# Fitting an antibody to an acidic helical surface

A surface that mixes carboxylates with exposed hydrophobic side chains poses two problems: a binder must cover the nonpolar patches while supplying partners for the charges it shields from water. The target here, a tetratricopeptide-like helical domain from sunflower (Helianthus annuus), presented such a surface to an antibody Fv. All structures and effects on binding were computed, so they are presumably reasonable guesses but are not measurements.

Target: MVAPIRHVRRCLSYLMINKAEEALRDAMQAQIINPEWSLAFYLQTAALLSLGILDKDAHEMLEDAIFLDSQRKIHWYA

Starting design: VH: EVQLQQSGAELVKPGASVKLSCTASGFTFTDRYLHWVKQRPEQGLEWIGRINPVIGRTKYDPKFQGKATITADTSSNSAYLQLSSLTSEDTAVYYCSRDAIGTAFLYWGQGTLVTVSA VL: DIQMTQSPSSLSASLGGKVTITCKASQDVYKYLAWYQHKPGKGPRLLIHYASKLQPGIPSRFSGSGSGRDYSFSISNLEPEDIATYYCLQDYRGPTFGGGTKLEIK

Structure prediction before any mutation:
Amino acid sequence: MVAPIRHVRRCLSYLMINKAEEALRDAMQAQIINPEWSLAFYLQTAALLSLGILDKDAHEMLEDAIFLDSQRKIHWYA
Amino acid sequence: EVQLQQSGAELVKPGASVKLSCTASGFTFTDRYLHWVKQRPEQGLEWIGRINPVIGRTKYDPKFQGKATITADTSSNSAYLQLSSLTSEDTAVYYCSRDAIGTAFLYWGQGTLVTVSA
Amino acid sequence: DIQMTQSPSSLSASLGGKVTITCKASQDVYKYLAWYQHKPGKGPRLLIHYASKLQPGIPSRFSGSGSGRDYSFSISNLEPEDIATYYCLQDYRGPTFGGGTKLEIK
């Protein structure tokens, strides 16, 4: 719970300073803690794109993230 | 190091179904997809489909839609290929293969022979 | 959708010699092209990925090159253990294998 949020924040910081390998490690750790968390897949996608030669892997990761989002329920309460 | 161990040879009748297994050992931190590949006697390799074992998402070559079903069980570190409505054209060796990020089809199992005979 | 045309379908060569195998894709595969060695009774073995990157533990006498739709694979200083069938694989969109090349040593 708290640990995944720390990895997300550090991943975003690494992406902003163009440290893509470090960002990828944090995004992967977030996924390990919460395996079906679409945000972790989107963050891995961003890190893979920043690395350049992994564009195909990034595209496939993005498809997985979108698949996970398509499984979300709509909550009707306020 | 990842090793892929496949289930033993199958002798089955036309019209039946068969389910093949592929079990991984070793740690794969960035495991992406597990694939199944078919090789008929004296022929080349054909991709059947793949699964992301963590989230269950599958993708198939159109030739194998309706023929093949790929599943996974993360608790046993295993993937499965089910082939339905078997015919003589399904007689082949079936391989499982596993990706790593940046390196597709990196690890391969030893293959499972399926023989469909009346 | 992406067809891989691998040539030749078979080769015969002498020990210590060199062979070259080609694969042509029906569309650009952006170097998502790999080469495998396959021997009977075993799973295929990855030799080269991303068109030219030699896999760890593979001898440097194996090499690959190419871009776009046109890719080549070579084995130099042929050894008896190189007797196998070799395949290219595109993994850009919907993986497809080339038809294979049987290599024999005469």
């Amino acid at each position: 719970m708290v640990a995944p949020i720390r990895h997300v924040r550090r991943c975003l910081s690494y992406l902003m300073i163009n440290k893509a390998e470090e960002a990828l490690r944090d995004a992967m750790q977030a996924q390990i803690i919460n395996p079906e968390w679409s945000l972790a897949f989107y963050l891995q996608t961003a890190a893979l794109l920043s690395l350049g030669i992994l564009d195909k892997d990034a595209h496939e990761m993005l498809e997985d993230a979108i698949f996970l989002d398509s499984q979300r329920k709509i909550h009707w309460y306020a | 190091e990842v090793q892929l161990q496949q289930s033993g040879a199958e002798l089955v009748k036309p019209g039946a179904s068969v389910k093949l297994s592929c079990t991984a050992s070793g740690f794969t931190f960035t495991d992406r997809y597990l694939h199944w590949v078919k090789q008929r006697p004296e022929q080349g390799l054909e991709w059947i489909g793949r699964i992301n074992p963590v989230i269950g998402r599958t993708k198939y070559d159109p030739k194998f839609q309706g023929k093949a079903t790929i599943t996974a069980d993360t608790s046993s570190n295993s993937a499965y290929l089910q082939l339905s409505s078997l015919t003589s054209e399904d007689t082949a060796v079936y391989y499982c293969s596993r990706d790593a990020i940046g390196t597709a089809f990196l690890y391969w199992g030893q293959g499972t022979l399926v023989t469909v005979s009346a | 959708d992406i067809q891989m045309t691998q040539s030749p379908s078979s080769l015969s060569a002498s020990l210590g010699g060199k062979v070259t195998i080609t694969c042509k894709a029906s569309q650009d595969v952006y170097k998502y092209l790999a080469w495998y060695q396959h021997k009977p009774g075993k799973g295929p073995r990855l030799l080269i990925h991303y068109a030219s990157k030699l896999q760890p533990g593979i001898p440097s006498r194996f090499s690959g090159s190419g871009s776009g739709r046109d890719y080549s694979f070579s084995i130099s200083n042929l050894e008896p253990e190189d007797i196998a069938t070799y395949y290219c694989l595109q993994d850009y969109r919907g993986p497809t294998f080339g038809g294979g090349t049987k290599l024999e040593i005469k």

Numbering is sequential along each chain. Each trial modified the running best, and its changes were carried forward only if the prediction improved.

## Trial 1: heavy-chain R32->Q/I55->V/R57->N

Both arginines formed salt bridges with target D64. R32 also touched target M61, and R57 target E63 and F67, while I55 lay against target F41, D64, F67 and L68. The predicted interface after these changes was far less stable. No reliable pose emerged, but removing two positive charges beside an acidic helix was a plausible cause.

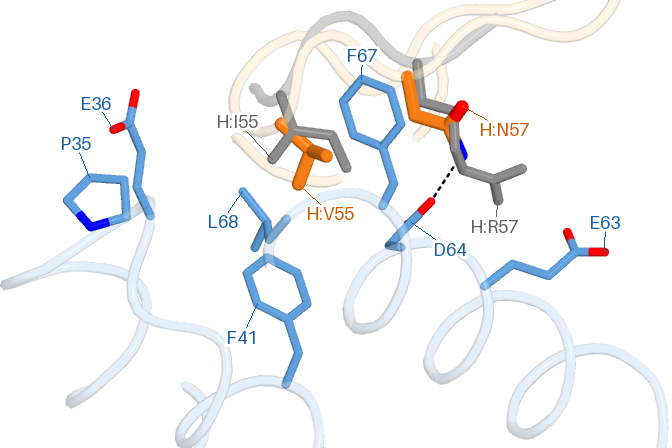
Heavy-chain I55->V/R57->N near target F41, E63, D64 and F67, with old side chains gray, new ones orange and target residues blue. Throughout, dashed lines are the polar contacts of just the one model drawn; the text follows the consensus of the predictions, so the two can differ.

## Trial 2: heavy-chain R57->H/I101->L

R57 paired with target E63 and D64, and I101 touched target L54 and D57. The variant's predicted association was favored, making it the running best. H57 kept contact with target E63 and F67 and hydrogen-bonded to D64, while L101 reached target L48 and D57. Heavy-chain R50 and K59 gained salt bridges to target E63, perhaps compensating for the arginine, although heavy-chain R32 lost its contacts. Neither change could be credited alone.

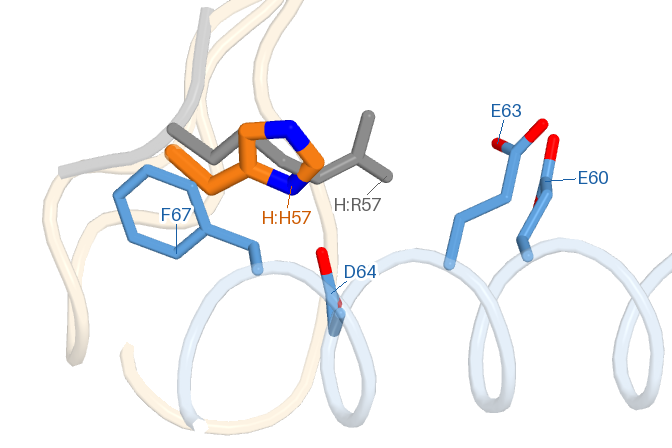
Heavy-chain R57->H beside target E63, D64 and F67.

## Trial 3: heavy-chain H57->A and light-chain Y32->L

H57 bonded to target D64 and touched E63 and F67; Y32 lay against target K56 and bonded to its backbone. The model predicted impaired binding. A57 retained only target F67, and L32 only nonpolar contact with K56, so the two lost hydrogen bonds probably mattered.

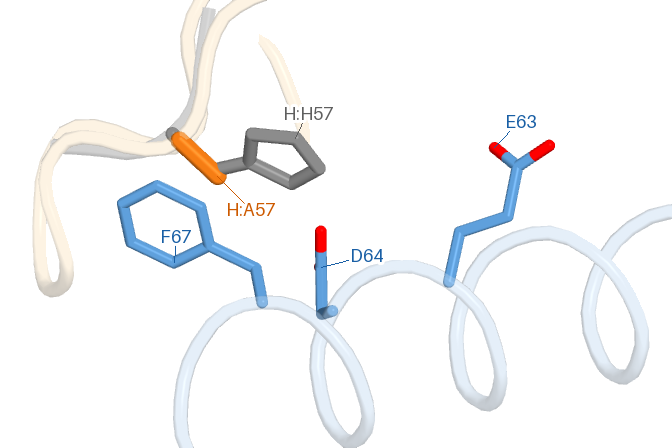
Heavy-chain H57->A beside target E63, D64 and F67.

## Trial 4: heavy-chain G56->Q and light-chain K53->R

Neither original residue made steady target contact. The modelled interface was about as stable as before, and the changes were dropped. Q56 grazed target F67 and R53 grazed target I53, apparently too lightly to matter.

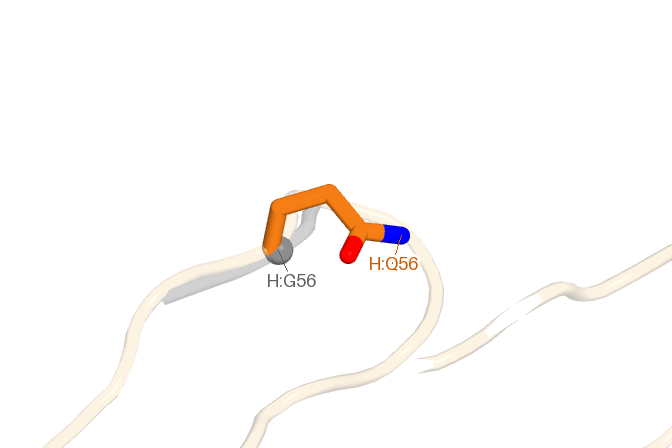
Heavy-chain G56->Q, with no target residue close enough to draw.

## Trial 5: heavy-chain V54->L/L101->G

V54 brushed target P35, while L101 rested on target L48 and D57. Predicted association was strongly disfavored relative to the running best. L54 packed against target Q31 and P35, but G101 made no steady contact, and heavy-chain Y33 lost its bond to the backbone of target E60. The missing leucine side chain likely outweighed the new packing.

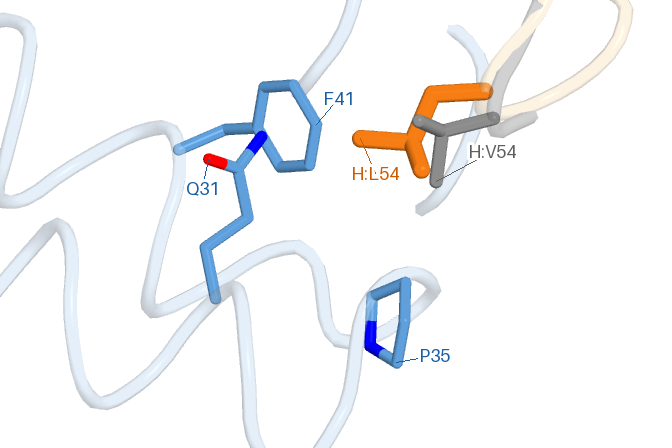
Heavy-chain V54->L beside target Q31, P35 and F41.

## Trial 6: heavy-chain I55->V/H57->L/L101->I

I55 and H57 both touched target D64 and F67, and L101 met target L48 and D57. The model indicated greatly impaired binding. V55 and L57 both lost target D64, I101 touched only target L54, and heavy-chain R50 lost its bridge to target E63. Poorer pairing with the acidic helix probably contributed.

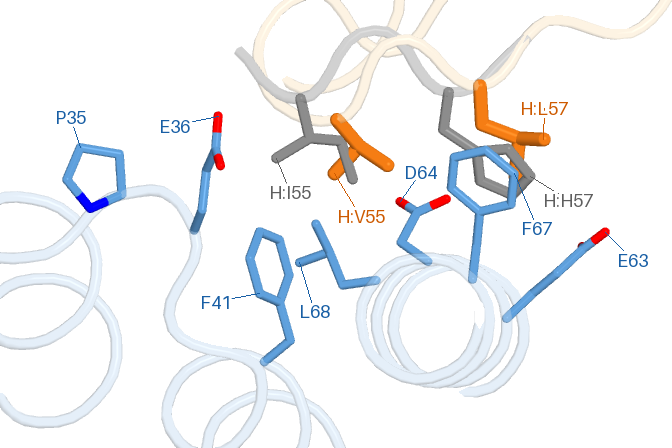
Heavy-chain I55->V/H57->L near target F41, D64, F67 and L68.

## Trial 7: heavy-chain H57->L/T58->S and light-chain K53->R

Of these residues, only H57 steadily engaged the target, at E63, D64 and F67. The resulting interface was predicted to be less stable. L57 kept only target F67, while S58 and R53 made no steady contact. Heavy-chain R50 lost target E63, and I55 lost target F41. Leucine's inability to hydrogen-bond through its side chain offered a likely explanation.

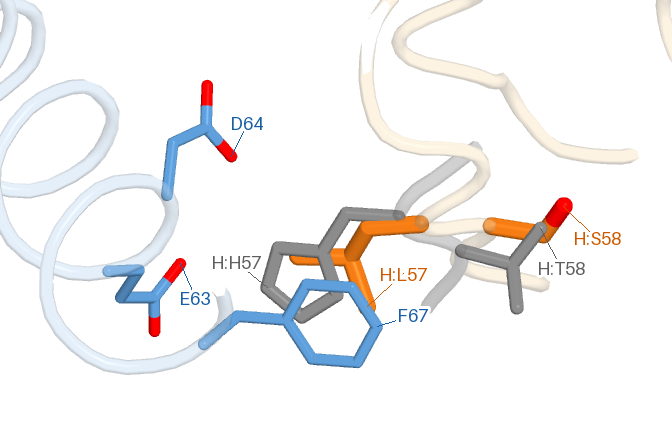
Heavy-chain H57->L/T58->S near target E63, D64 and F67.

## Trial 8: heavy-chain R50->K/N52->T and light-chain Y92->N

R50 paired with target E63, N52 bonded to target D64, and Y92 skimmed target K56. Predicted association was on par with the running best, which was retained. K50 paired with target E60 instead, T52 preserved the hydrogen bond, and N92 remained marginal. Heavy-chain R32 regained target M61 and D64. Conserving charge and a hydrogen-bond donor apparently sufficed.

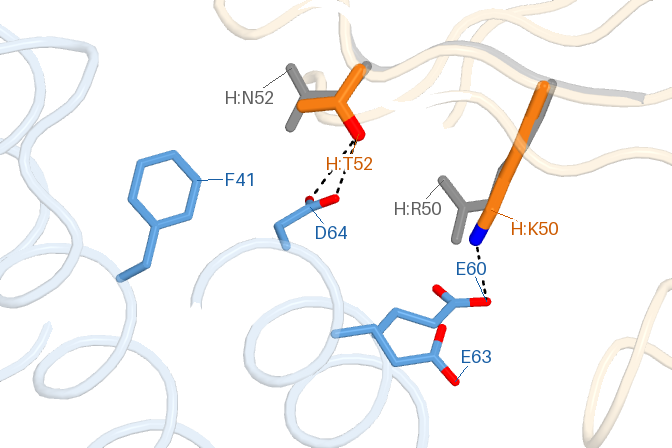
Heavy-chain R50->K/N52->T near target E60, E63 and D64.

## Trial 9: heavy-chain H57->R/L101->F and light-chain Y32->F

H57 bonded to target D64, L101 touched target L48 and D57, and Y32 bonded to the backbone of target K56. Computed binding was greatly impaired. Yet R57 bridged target E63 and D64, and F101 added target L54 and M61. F32, lacking a hydroxyl, lost its hydrogen bond. That loss or crowding by the larger residues may have contributed, but the contacts did not explain so large a decline.

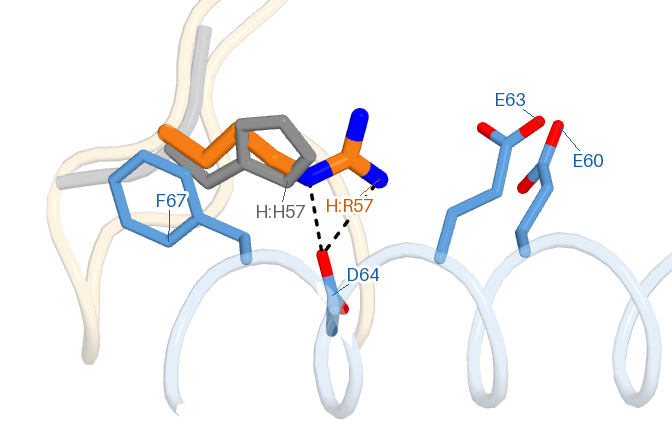
Heavy-chain H57->R beside target E60, E63, D64 and F67.

## Trial 10: heavy-chain I55->Y/H57->I

I55 occupied the patch formed by target F41, F67 and L68, while H57 bonded to target D64. The predicted interface was far less stable. No dependable pose was found. Tyrosine may have been too bulky, and isoleucine could not replace histidine's hydrogen bond.

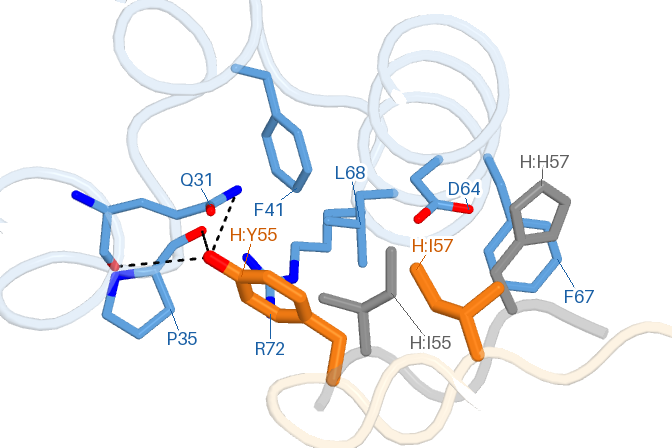
Heavy-chain I55->Y/H57->I near target F41, D64, F67 and L68.

## Trial 11: heavy-chain I55->V/H57->L

Both original residues contacted target D64 and F67. For this variant, modelled association was strongly disfavored. Both replacements lost target D64, and heavy-chain R50 again lost target E63. Trial 6's change at position 101 was therefore unnecessary for a large decline. Comparison with the milder trial 7 suggested that shortening I55 added to the cost.

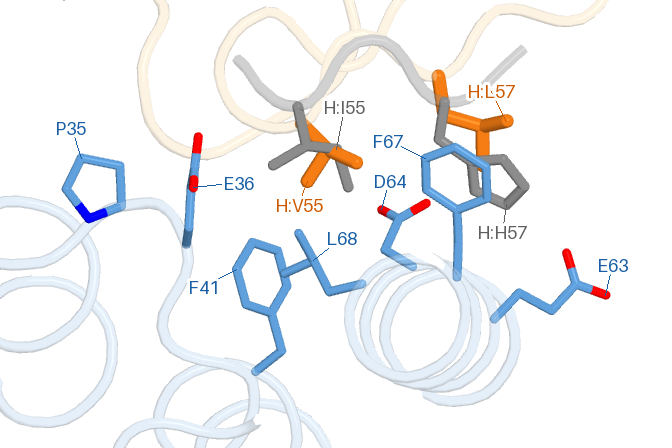
Heavy-chain I55->V/H57->L near target F41, E63, D64 and F67.

## Trial 12: heavy-chain N52->V/H57->N

N52 and H57 each hydrogen-bonded to target D64. The model predicted severely impaired binding and could not place the antibody confidently. Valine resembles the threonine tolerated in trial 8 but lacks its hydroxyl, and N57 may have been too short, so both bonds were possibly lost.

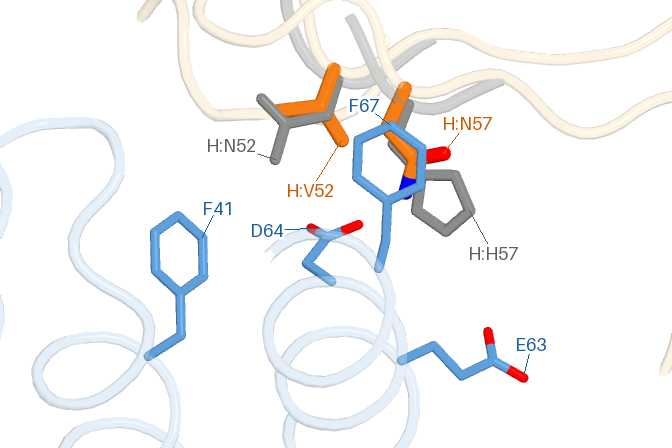
Heavy-chain N52->V/H57->N, laid onto the earlier design's pose, near target E63, D64 and F67.

## Trial 13: heavy-chain I55->L/G102->D and light-chain D91->K

I55 covered the target's aromatic patch, the G102 backbone bonded to target D57, and D91 paired with target K56. The interface was computed to be far less stable. Without a trustworthy pose, repulsion could only be inferred: D102 would face an aspartate, and K91 a lysine.

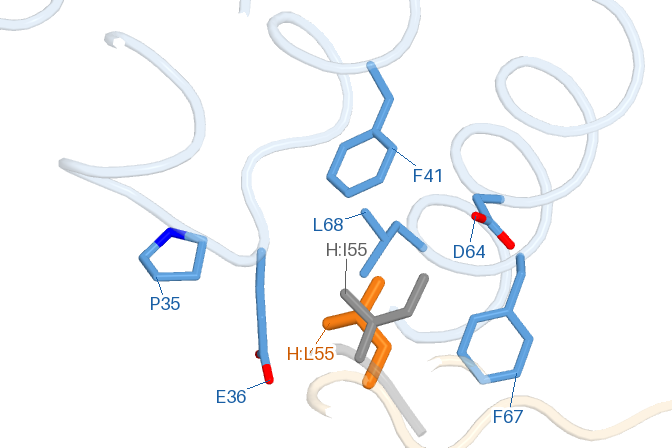
Heavy-chain I55->L, laid onto the earlier design's pose, near target F41, F67 and L68.

## Trial 14: heavy-chain D31->S/A100->I and light-chain Y30->K

None of these residues steadily touched the target. Predicted association was favored, and this variant became the running best. The replacements made no steady contacts either, but heavy-chain R32 regained target M61 and D64. Because that also happened in trial 8 without benefit, contacts alone did not explain the gain. A more positive net charge or altered loop support may have helped.

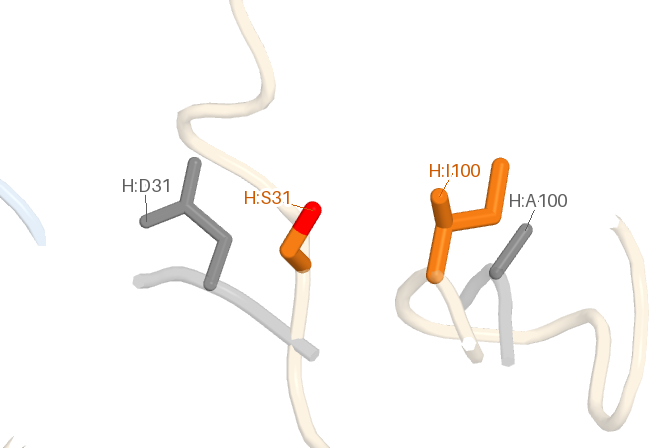
Heavy-chain D31->S/A100->I, with no target residue close enough to draw.

## Trial 15: heavy-chain L34->M/H57->L and light-chain K53->R

H57 engaged target E63, D64 and F67; the other two made no steady contact. The prediction was for impaired binding. L57 touched target D64 and F67 without hydrogen bonding, probably again a liability. Heavy-chain R32 also shifted from target M61 and D64 to D57, approaching the like charge of target K56.

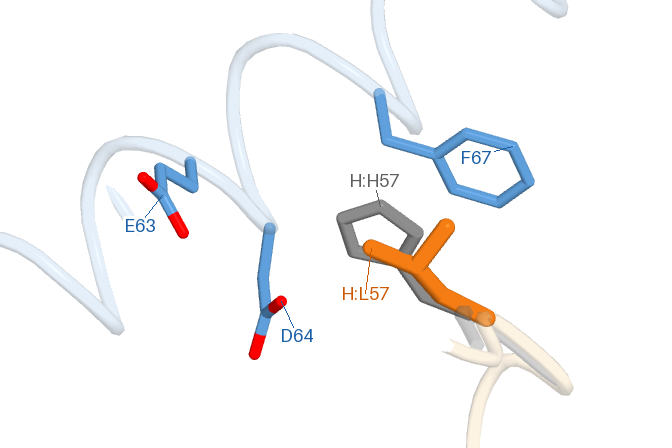
Heavy-chain H57->L beside target E63, D64 and F67.

## Trial 16: heavy-chain I55->L and light-chain K53->S

I55 touched target F41, D64, F67 and L68, whereas K53 had no steady partner. The modelled interface was less stable. L55 kept the same partners and S53 had none, leaving the cause unclear. Altered branching, the lost positive charge, or light-chain D91 approaching target E60 could each have contributed.

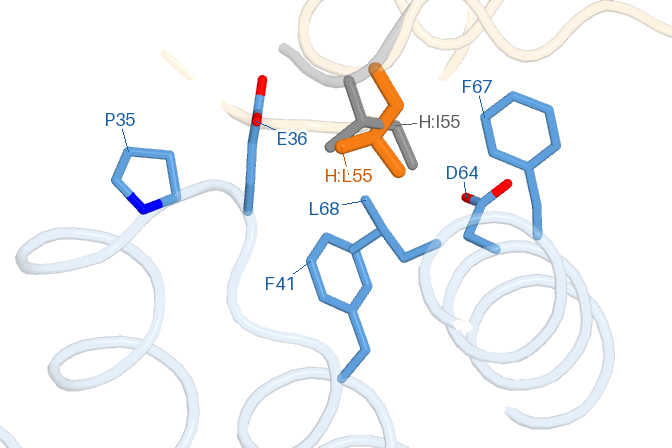
Heavy-chain I55->L beside target F41, D64, F67 and L68.

## Trial 17: heavy-chain R50->K and light-chain R93->N

R50 bridged target E60 and E63, and R93 lay against target H59. Predicted association matched the running best, so neither change was kept. K50 retained the bridge to target E60, while N93 lost contact, suggesting that one salt bridge sufficed here and that target H59 contributed little.

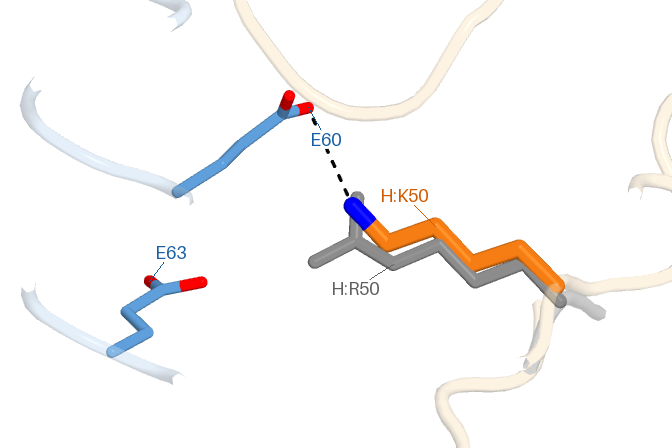
Heavy-chain R50->K beside target E60 and E63.

## What the target asks of a binder

The best design came from trial 14 and carried heavy-chain D31->S/R57->H/A100->I/I101->L and light-chain Y30->K. Its predicted binding was far better than the starting design's, with moderate confidence in the interface.

Final design: VH: EVQLQQSGAELVKPGASVKLSCTASGFTFTSRYLHWVKQRPEQGLEWIGRINPVIGHTKYDPKFQGKATITADTSSNSAYLQLSSLTSEDTAVYYCSRDILGTAFLYWGQGTLVTVSA VL: DIQMTQSPSSLSASLGGKVTITCKASQDVKKYLAWYQHKPGKGPRLLIHYASKLQPGIPSRFSGSGSGRDYSFSISNLEPEDIATYYCLQDYRGPTFGGGTKLEIK

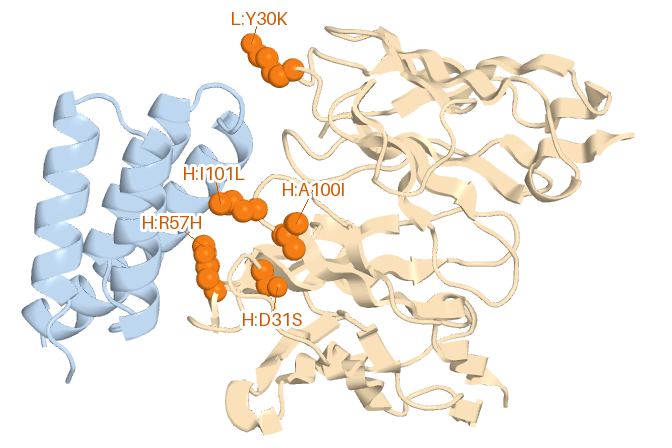
The final complex, with the target pale blue, the binder pale orange and side chains differing from the start as orange spheres.

The predictions favored surrounding target D64 with polar partners: heavy-chain R32, Y33, N52 and H57, with threonine tolerated at 52. Target E60 and E63 suited positive side chains, supplied by heavy-chain K59 and arginine or lysine at 50. Among nonpolar contacts, the favored designs placed heavy-chain I55 against target F41, F67 and L68, and L101 against target L48. Heavy-chain G102 bonded through its backbone to target D57, while light-chain Y32 and D91 gave target K56 a hydroxyl and a counter-charge.

Although changes were never tested singly, the predictions argued against replacing heavy-chain I55 or H57, putting glycine or phenylalanine at heavy-chain 101, removing the light-chain Y32 hydroxyl, or setting like charges opposite target K56 and D57.